# A nanobody against a DUF5758 domain-containing protein

The target is a DUF5758 domain-containing protein from the Terrabacteria group.

Target sequence: GGANLHDANLSGANLSHAYLHDANLRDANHVQLSIAKTSILPDEGDIIGWKKAWTDGTMLPKSVIVKLLIPADAQRSNATGRKCRASTARVLDLQDKQGNSLPSDTTAYSGHDTDFTYKKGETIHVEDFDTNRWKECAPGIHFFITRIEAAEY

Starting nanobody, numbered sequentially along the chain: QVQLQESGGGLVQAGGSLRLSCAAAGRTFSRLVFGWFRQAPGKEREFVGTMNWFTGRTYYADSVKGRFIISRDNAKNTVYLQMNSLKPEDTAVYYCAAVFIERASEGTFHYWGQGTQVTVSS

Modelled complex:
Amino acid sequence: GGANLHDANLSGANLSHAYLHDANLRDANHVQLSIAKTSILPDEGDIIGWKKAWTDGTMLPKSVIVKLLIPADAQRSNATGRKCRASTARVLDLQDKQGNSLPSDTTAYSGHDTDFTYKKGETIHVEDFDTNRWKECAPGIHFFITRIEAAEY
Amino acid sequence: QVQLQESGGGLVQAGGSLRLSCAAAGRTFSRLVFGWFRQAPGKEREFVGTMNWFTGRTYYADSVKGRFIISRDNAKNTVYLQMNSLKPEDTAVYYCAAVFIERASEGTFHYWGQGTQVTVSS
């Protein structure tokens, strides 16, 4: 396979080591560029993210839209699609489908991928965040970069 | 798929108590909203109550509020309906039902048990 800088085991004569080192670096750059070409996330800065979640209604749960702040220092990725993951997120707001803010004591929860709860003002940390970018359904706080994608999910 | 099996029905005198069980089989029960329904002979099926498995939140029809309690046992994947202060009007076949939380806004339950008979004698 291509270069794996994490697991590289460089040994042998100095000439062989130099040759292998240069080849490994070229392969790693091509992998990094391929990742960049499919990423929809900026390299720097905070991101506003959006997620569909649920809160209890009278008889049955109802959907809500969660507005998230993904800090610049969070681990964050997407594979080749529009669904993203982050290691940390702060809940900025909980909204109905029309965009009206719900009461501040509203609690929402994920119905699909993780058992997180979302409440305005709280920060969520994922201790077992999987850094494998190509695993779209791996552990993490899932989000979309546009509200309409979350609302229609 | 989700499979539901009710048990615990029987004959009980008015004023008595009975606990129904709904055993759930399937992989993703934590994402289910459970419901209890009942149907007396010659009548339409009637809503009794719901429980969101994840949050534990319950909701009851007015006719049973204060007398019936829905609870769960996480270890046994089982939802219970504790029925207290039973009246002859509570006589019915009781059904357990479930729906995944992301489908709950459709207003219908997609999985149903076969029912268990409860008879309350005067």

Every structure and outcome here is a computed prediction, not a laboratory measurement.

## The CDR2 and CDR3 loops

In trial 1, the N52D+I101L+A104F variant shows far poorer predicted binding. In the starting binder, CDR2's Asn52 hydrogen-bonds to target Asp56 and Tyr109. In CDR3, Ile101 lies against target Trp54, Pro61, Tyr109 and Gly111, and Ala104 against target Leu60. The variant has no reliable pose. Repulsion from Asp56 or crowding at Leu60 could be responsible, but the mutations cannot be judged separately.

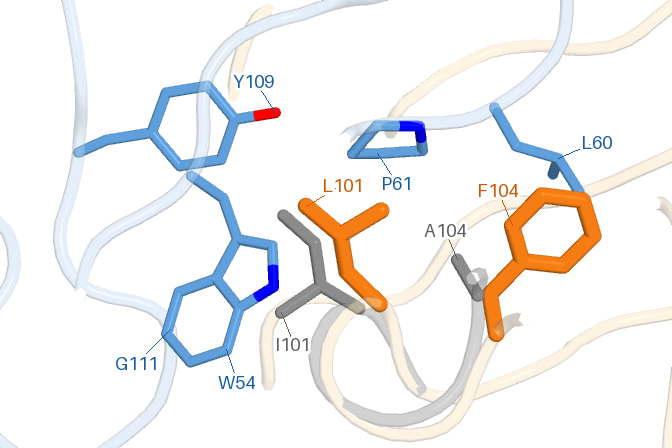
I101L and A104F laid onto the earlier pose near target Trp54, Leu60 and Pro61, with old side chains gray, new ones orange and target residues blue. Each close-up shows one of several predicted models, with close polar atoms joined by dashes; only those that persist from model to model count as bonds in the text.

In trial 2, the F54L substitution in CDR2 is roughly neutral for predicted affinity. The binder's phenylalanine rests on target Tyr109 and Thr117, whereas leucine meets Tyr109, Gly111, Asp113 and Thr114. This new packing may offset the hydrogen bonds lost from binder Arg31 to target Gly111 and from binder Asn52 and Thr55 to target Asp56. The starting sequence remains the working design.

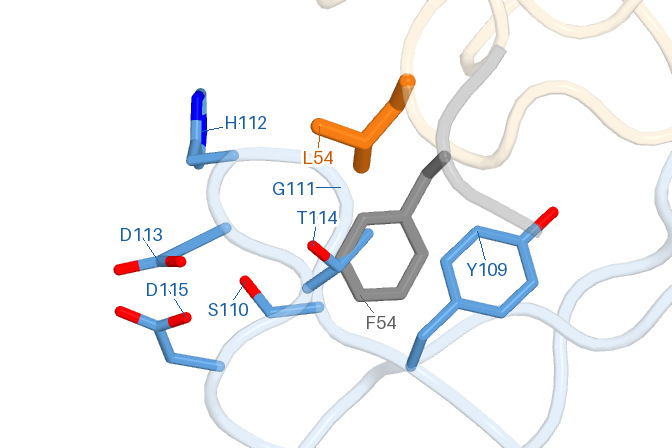
F54L beside the target loop from Tyr109 to Asp115.

Trial 3, F109Q in CDR3, is predicted to give a much worse binder. Binder Phe109 covers target Leu60, and with glutamine no dependable pose emerges. A polar amide is probably a poor partner for that hydrocarbon side chain.

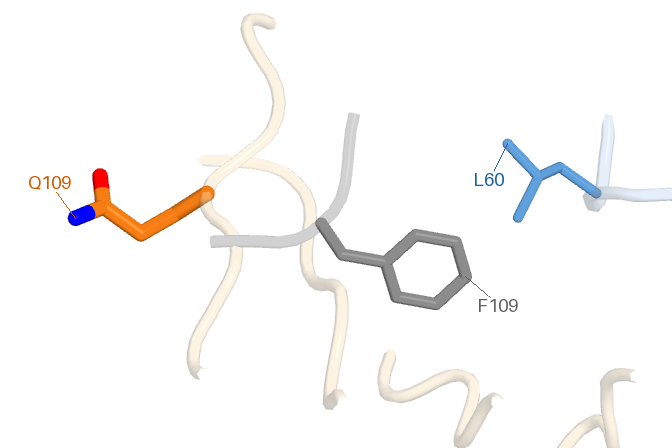
F109Q laid onto the earlier pose beside target Leu60.

All told, the T55Y+R57N+E102H variant of trial 4 is expected to bind far more weakly. Binder Thr55 hydrogen-bonds to target Asp56, binder Arg57 forms a salt bridge with the same carboxylate, and CDR3's Glu102 leans on target Trp54. The variant's placement is uncertain, and disruption around Asp56 is one plausible cause.

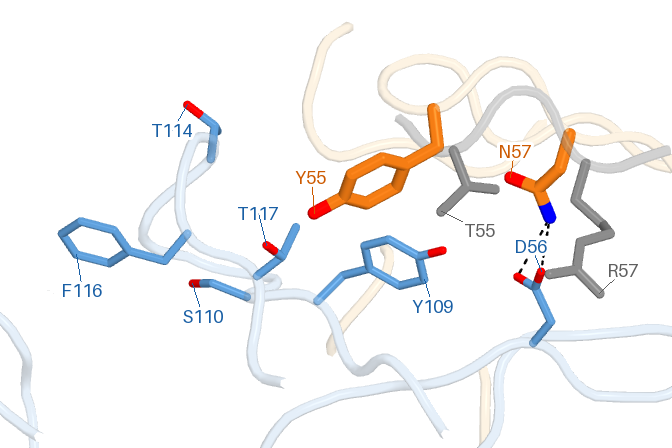
T55Y and R57N with target Asp56, Tyr109 and nearby loop residues.

## Around target Asp56 to Pro61

In trial 5, the V33A variant shows poorer modelled binding. Val33, in CDR1, sits against the ring of target Pro61. Alanine may be too short to fill that space, although its pose is too doubtful to confirm this.

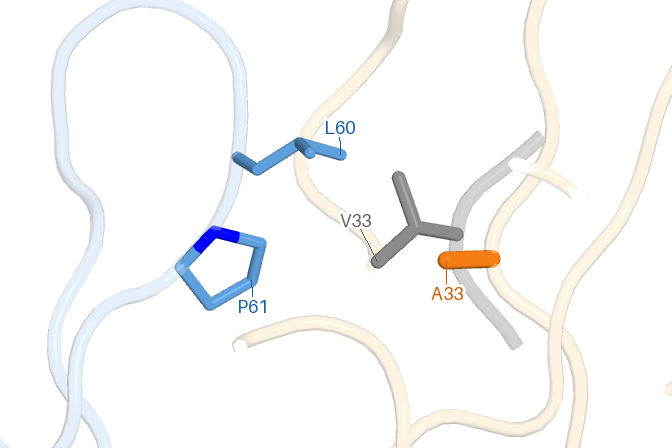
V33A laid onto the earlier pose near target Leu60 and Pro61.

In trial 6, R31E+N52I+T55E sharply reduces predicted affinity. CDR1's Arg31 ordinarily lies along target Gly111 and His112, bonding to the Gly111 backbone. The mutations reverse its charge, remove the hydrogen-bonding amide of binder Asn52 and put an acid near target Asp56. Any of these might explain the lack of a settled pose.

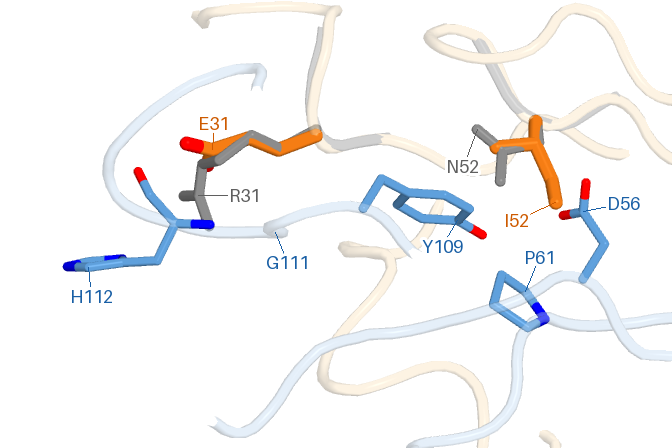
R31E and N52I laid onto the earlier pose near target Asp56, Tyr109, Gly111 and His112.

Trial 7, Y59F in CDR2, is predicted to be an essentially neutral change. Either ring lies against target Thr58 and Met59, suggesting that the hydroxyl contributes little. Binder Val33 gains contact with target Leu60, but the mutation is not carried forward.

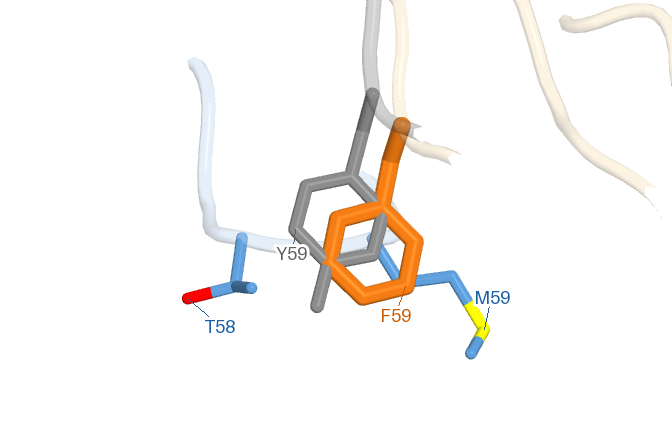
Y59F beside target Thr58 and Met59.

## The surface from target Trp54 to Tyr109

Overall, the W53H+I101V+E102G variant of trial 8 is computed to bind more strongly, and it becomes the working design. Binder position 53, in CDR2, makes no steady target contact before or after. The smaller Val101 retains isoleucine's contacts with target Trp54, Pro61, Tyr109 and Gly111, while binder Gly102 only grazes Trp54. Binder Arg31 moves its hydrogen bond from the backbone of target Gly111 to that of Ser110. A trimmer CDR3 may settle more easily, but no single mutation can take the credit.

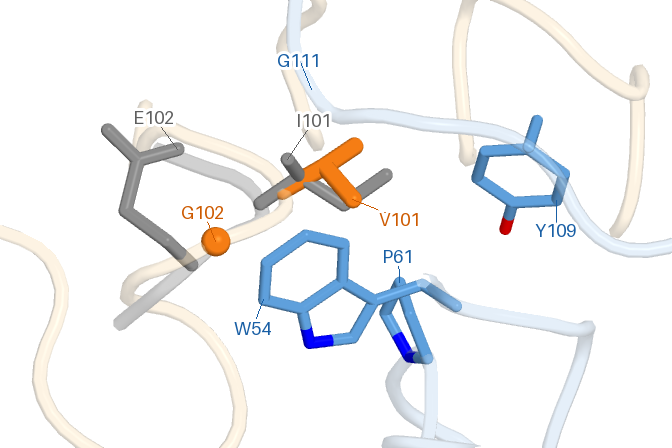
I101V and E102G with target Trp54, Pro61, Tyr109 and Gly111.

In trial 9, the R57P+Y59L+V101K variant shows much poorer predicted binding. In the working design, binder Arg57 bonds to the backbone of target Gly57 and Thr58, which proline cannot reproduce. The binder also loses its ring over target Met59 and brings a charge to the largely nonpolar site by target Trp54. No trustworthy pose remains to distinguish these effects.

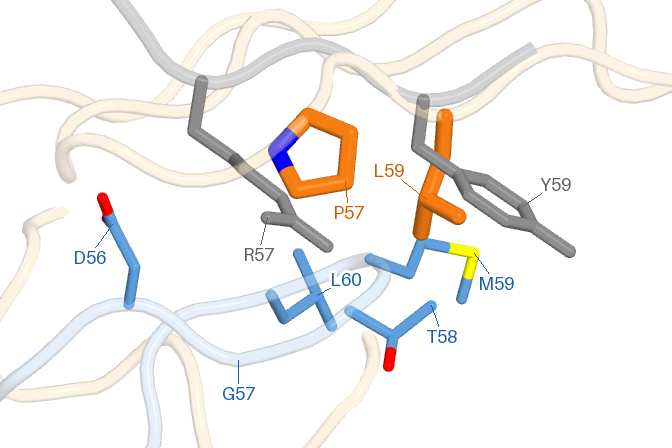
R57P and Y59L laid onto the earlier pose along target Asp56 to Leu60.

In trial 10, the T55S substitution greatly reduces computed affinity. Binder Thr55 both hydrogen-bonds to target Asp56 and fits against Asp56 and Tyr109. Serine keeps the hydroxyl, yet the complex cannot be placed with confidence. Threonine's methyl group may supply packing and hold the hydroxyl in position.

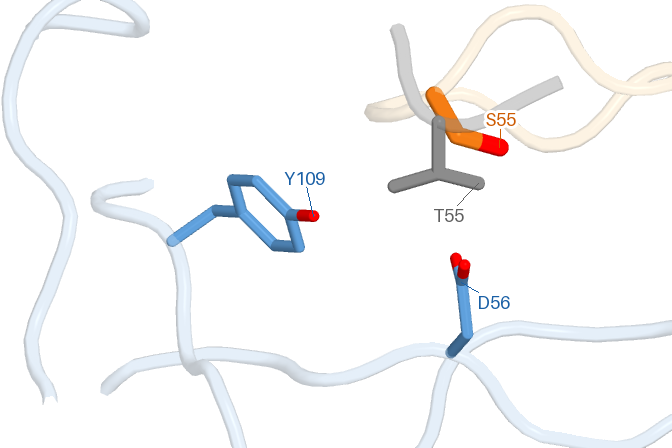
T55S with target Asp56 and Tyr109.

## Target Leu60 and its neighbors

Trial 11, V99L in CDR3, is predicted to give a better binder, and the mutation joins the working design. Binder Val99 has no consistent target contact, whereas leucine reaches target Leu60. Binder Ala104 meanwhile loses its contact with Leu60. The longer side chain probably improves hydrophobic packing here.

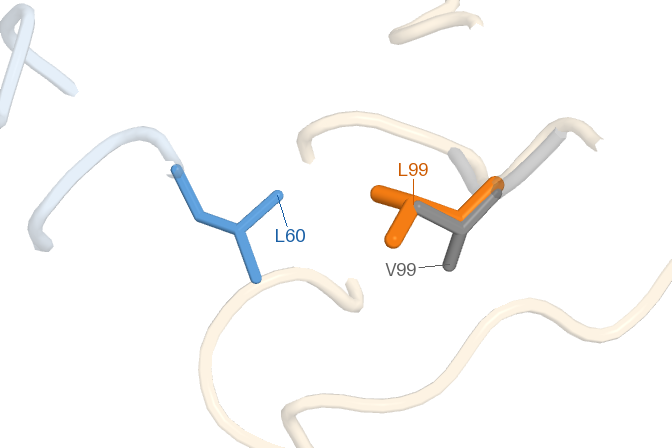
V99L beside target Leu60.

On balance, the A104E variant of trial 12 is expected to bind far more weakly. Binder Ala104 now nestles against target Trp54 and Pro61, but glutamate finds no steady partner, perhaps being too large and polar. In CDR1, Phe29 and Arg31 lose backbone bonds to target Asp113 and Gly111, respectively. Arg31 also leaves target His112 and gains a bond to the backbone of target Thr114.

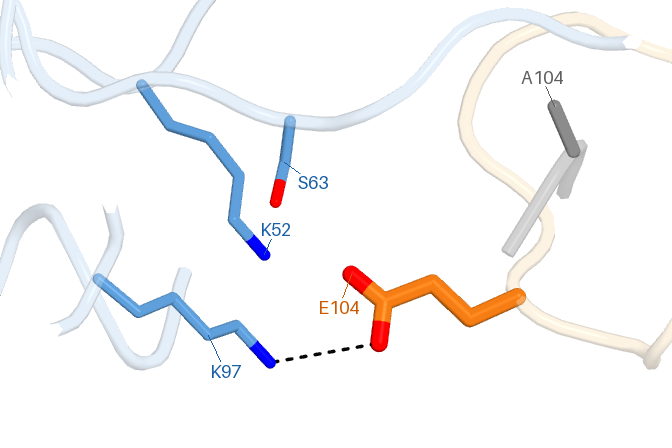
A104E near target Lys52, Ser63 and Lys97, with the old binder laid onto the new pose.

In trial 13, the F29Y+T55D+R57S variant shows far poorer modelled binding. Binder Phe29 rests on target Thr114 besides bonding to Asp113, and binder Thr55 and Arg57 both contact target Asp56. The new pose is unreliable. Aspartate may repel Asp56, and serine may fall short of the target backbone that arginine reaches, while the effect of F29Y alone is unknown.

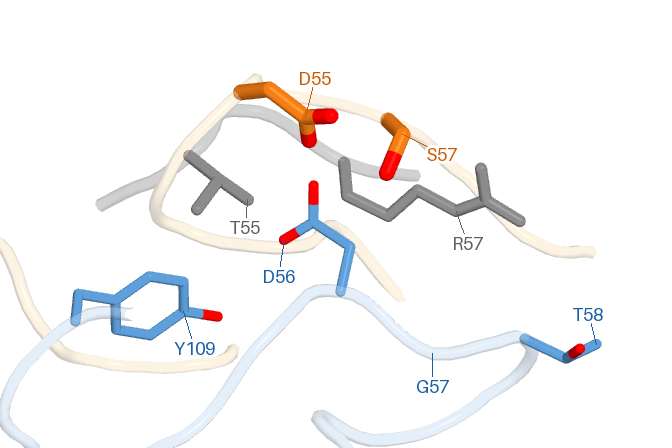
T55D and R57S with target Asp56, Gly57, Thr58 and Tyr109.

In trial 14, the Y59R substitution markedly lowers predicted affinity. Arginine gains hydrogen bonds to the backbone of target Gly57 and Thr58 but gives up tyrosine's contact with target Met59. Binder Arg57 loses its own bond to Thr58, and CDR1 loses its backbone pairing with target Gly111 and Asp113. The new bonds apparently cannot repay these losses.

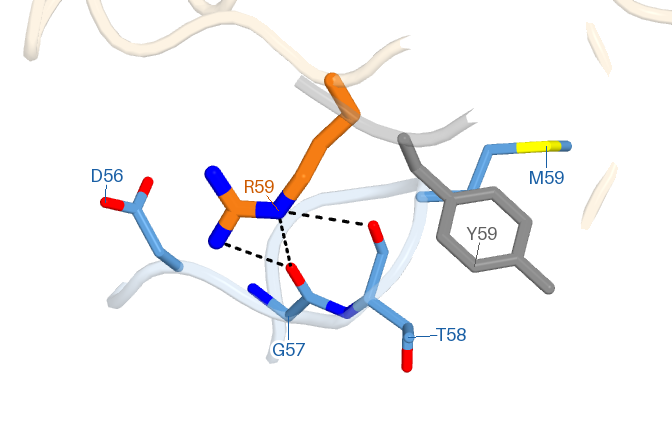
Y59R along target Asp56 to Met59.

## The target's Tyr109 to Thr117 loop and the CDR3 rim

Trial 15, R31A+L99I+S105Y, is computed to give a much worse binder. Binder Arg31 bonds to the backbone of target Ser110 and Gly111 and stretches along Gly111 to Asp113, a span alanine cannot cover. In CDR3, isoleucine changes the shape facing target Leu60, and tyrosine adds bulk where Ser105 just brushes target Trp54 and Ser63. No convincing pose results, and the cause remains unresolved.

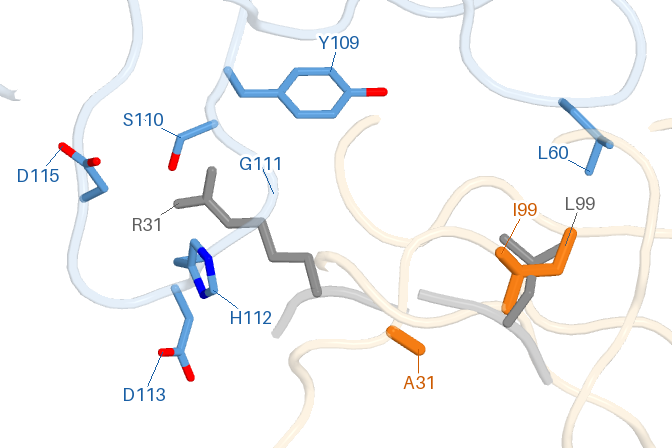
R31A and L99I laid onto the earlier pose near target Leu60 and Tyr109 to Asp113.

Taken as a whole, the T55E+G102F+F109L variant of trial 16 is predicted to bind far more weakly. It replaces the threonine bonded to target Asp56 with an acid, enlarges a glycine that skims target Trp54 and Gly111, and removes the ring over target Leu60. With the pose uncertain, repulsion, crowding and lost packing are all candidates.

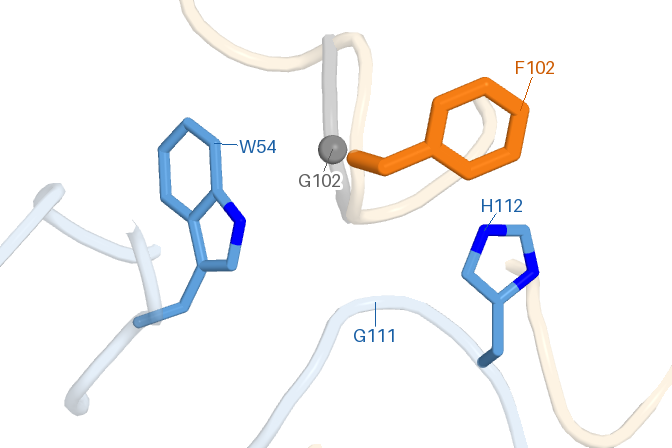
G102F laid onto the earlier pose near target Trp54, Gly111 and His112.

In trial 17, the R31Q+S105M+G107M variant shows much poorer computed binding. Glutamine lacks the charge and reach that binder Arg31 brings to target Ser110 to Asp113. The methionines may crowd the CDR3 rim, where Ser105 lightly meets target Trp54 and Ser63, and Gly107 skirts target Leu60. No firm pose is available to test either idea.

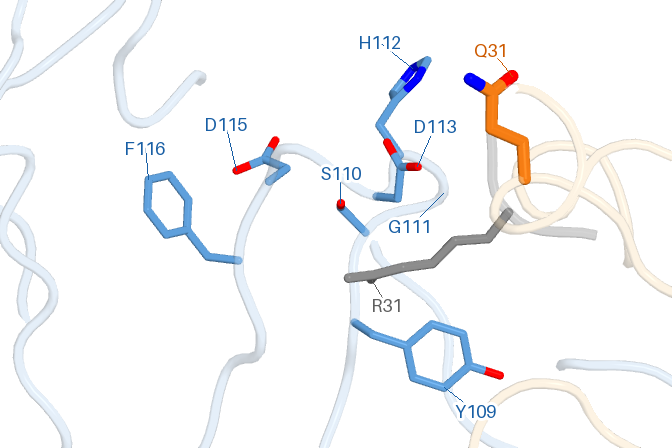
R31Q laid onto the earlier pose beside target Tyr109 to Asp113.

In trial 18, the F54L substitution reduces predicted affinity. Leucine keeps target Tyr109 but loses Thr117, without the new contacts it makes in trial 2. CDR1 also loses its backbone pairing with target Gly111 and Asp113, and binder Arg31 its packing against Asp113. A mutation tolerated in one background can thus be costly in another.

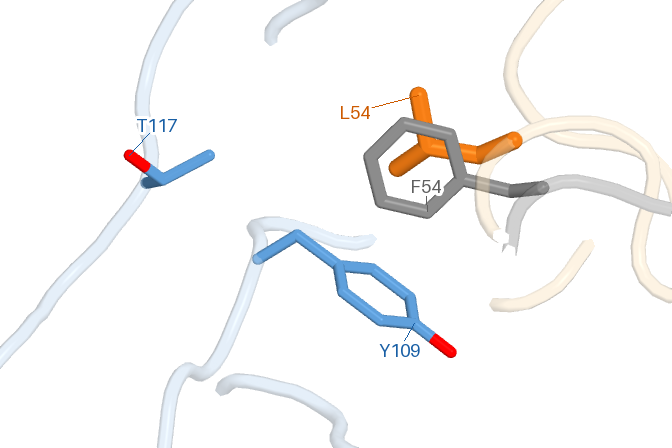
F54L with target Tyr109 and Thr117.

## The whole interface

The best design carries W53H+V99L+I101V+E102G. It is predicted to bind far better than the start, with moderate confidence in the modelled interface.

Final sequence: QVQLQESGGGLVQAGGSLRLSCAAAGRTFSRLVFGWFRQAPGKEREFVGTMNHFTGRTYYADSVKGRFIISRDNAKNTVYLQMNSLKPEDTAVYYCAALFVGRASEGTFHYWGQGTQVTVSS

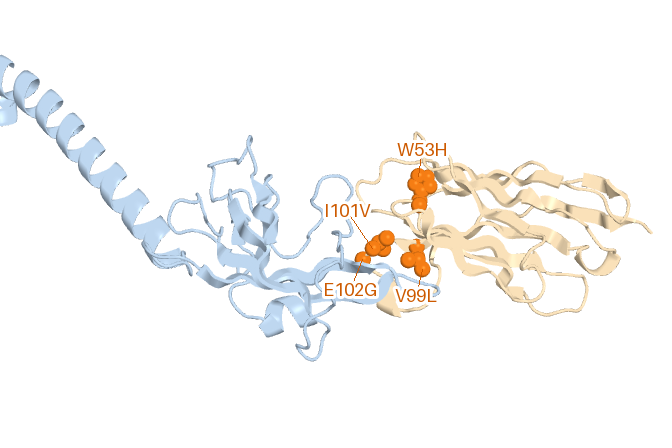
The final complex, with the target pale blue, the binder pale orange and side chains that differ from the start as orange spheres.

The predictions favor a binder that covers target Met59, Leu60 and Pro61 with nonpolar groups: Val33, framework Phe47, Leu99, Phe109 and an aromatic ring at position 59. Against target Trp54, they favor a compact CDR3 with Val101, Gly102 and Ala104, although Val101 and Gly102 are supported only as part of a combination.

Target Asp56 and Tyr109 are best served by binder Asn52, Phe54 and Thr55, with binder Thr50 and Arg57 bonding to the nearby target backbone. Binder Phe29 and Arg31 hold the target's Ser110 to Thr114 stretch. The predictions argue against serine at binder position 55, alanine at 33, charged or strongly polar replacements at 59, 104 and 109 and, less directly, acids facing target Asp56 or added bulk along the CDR3 rim.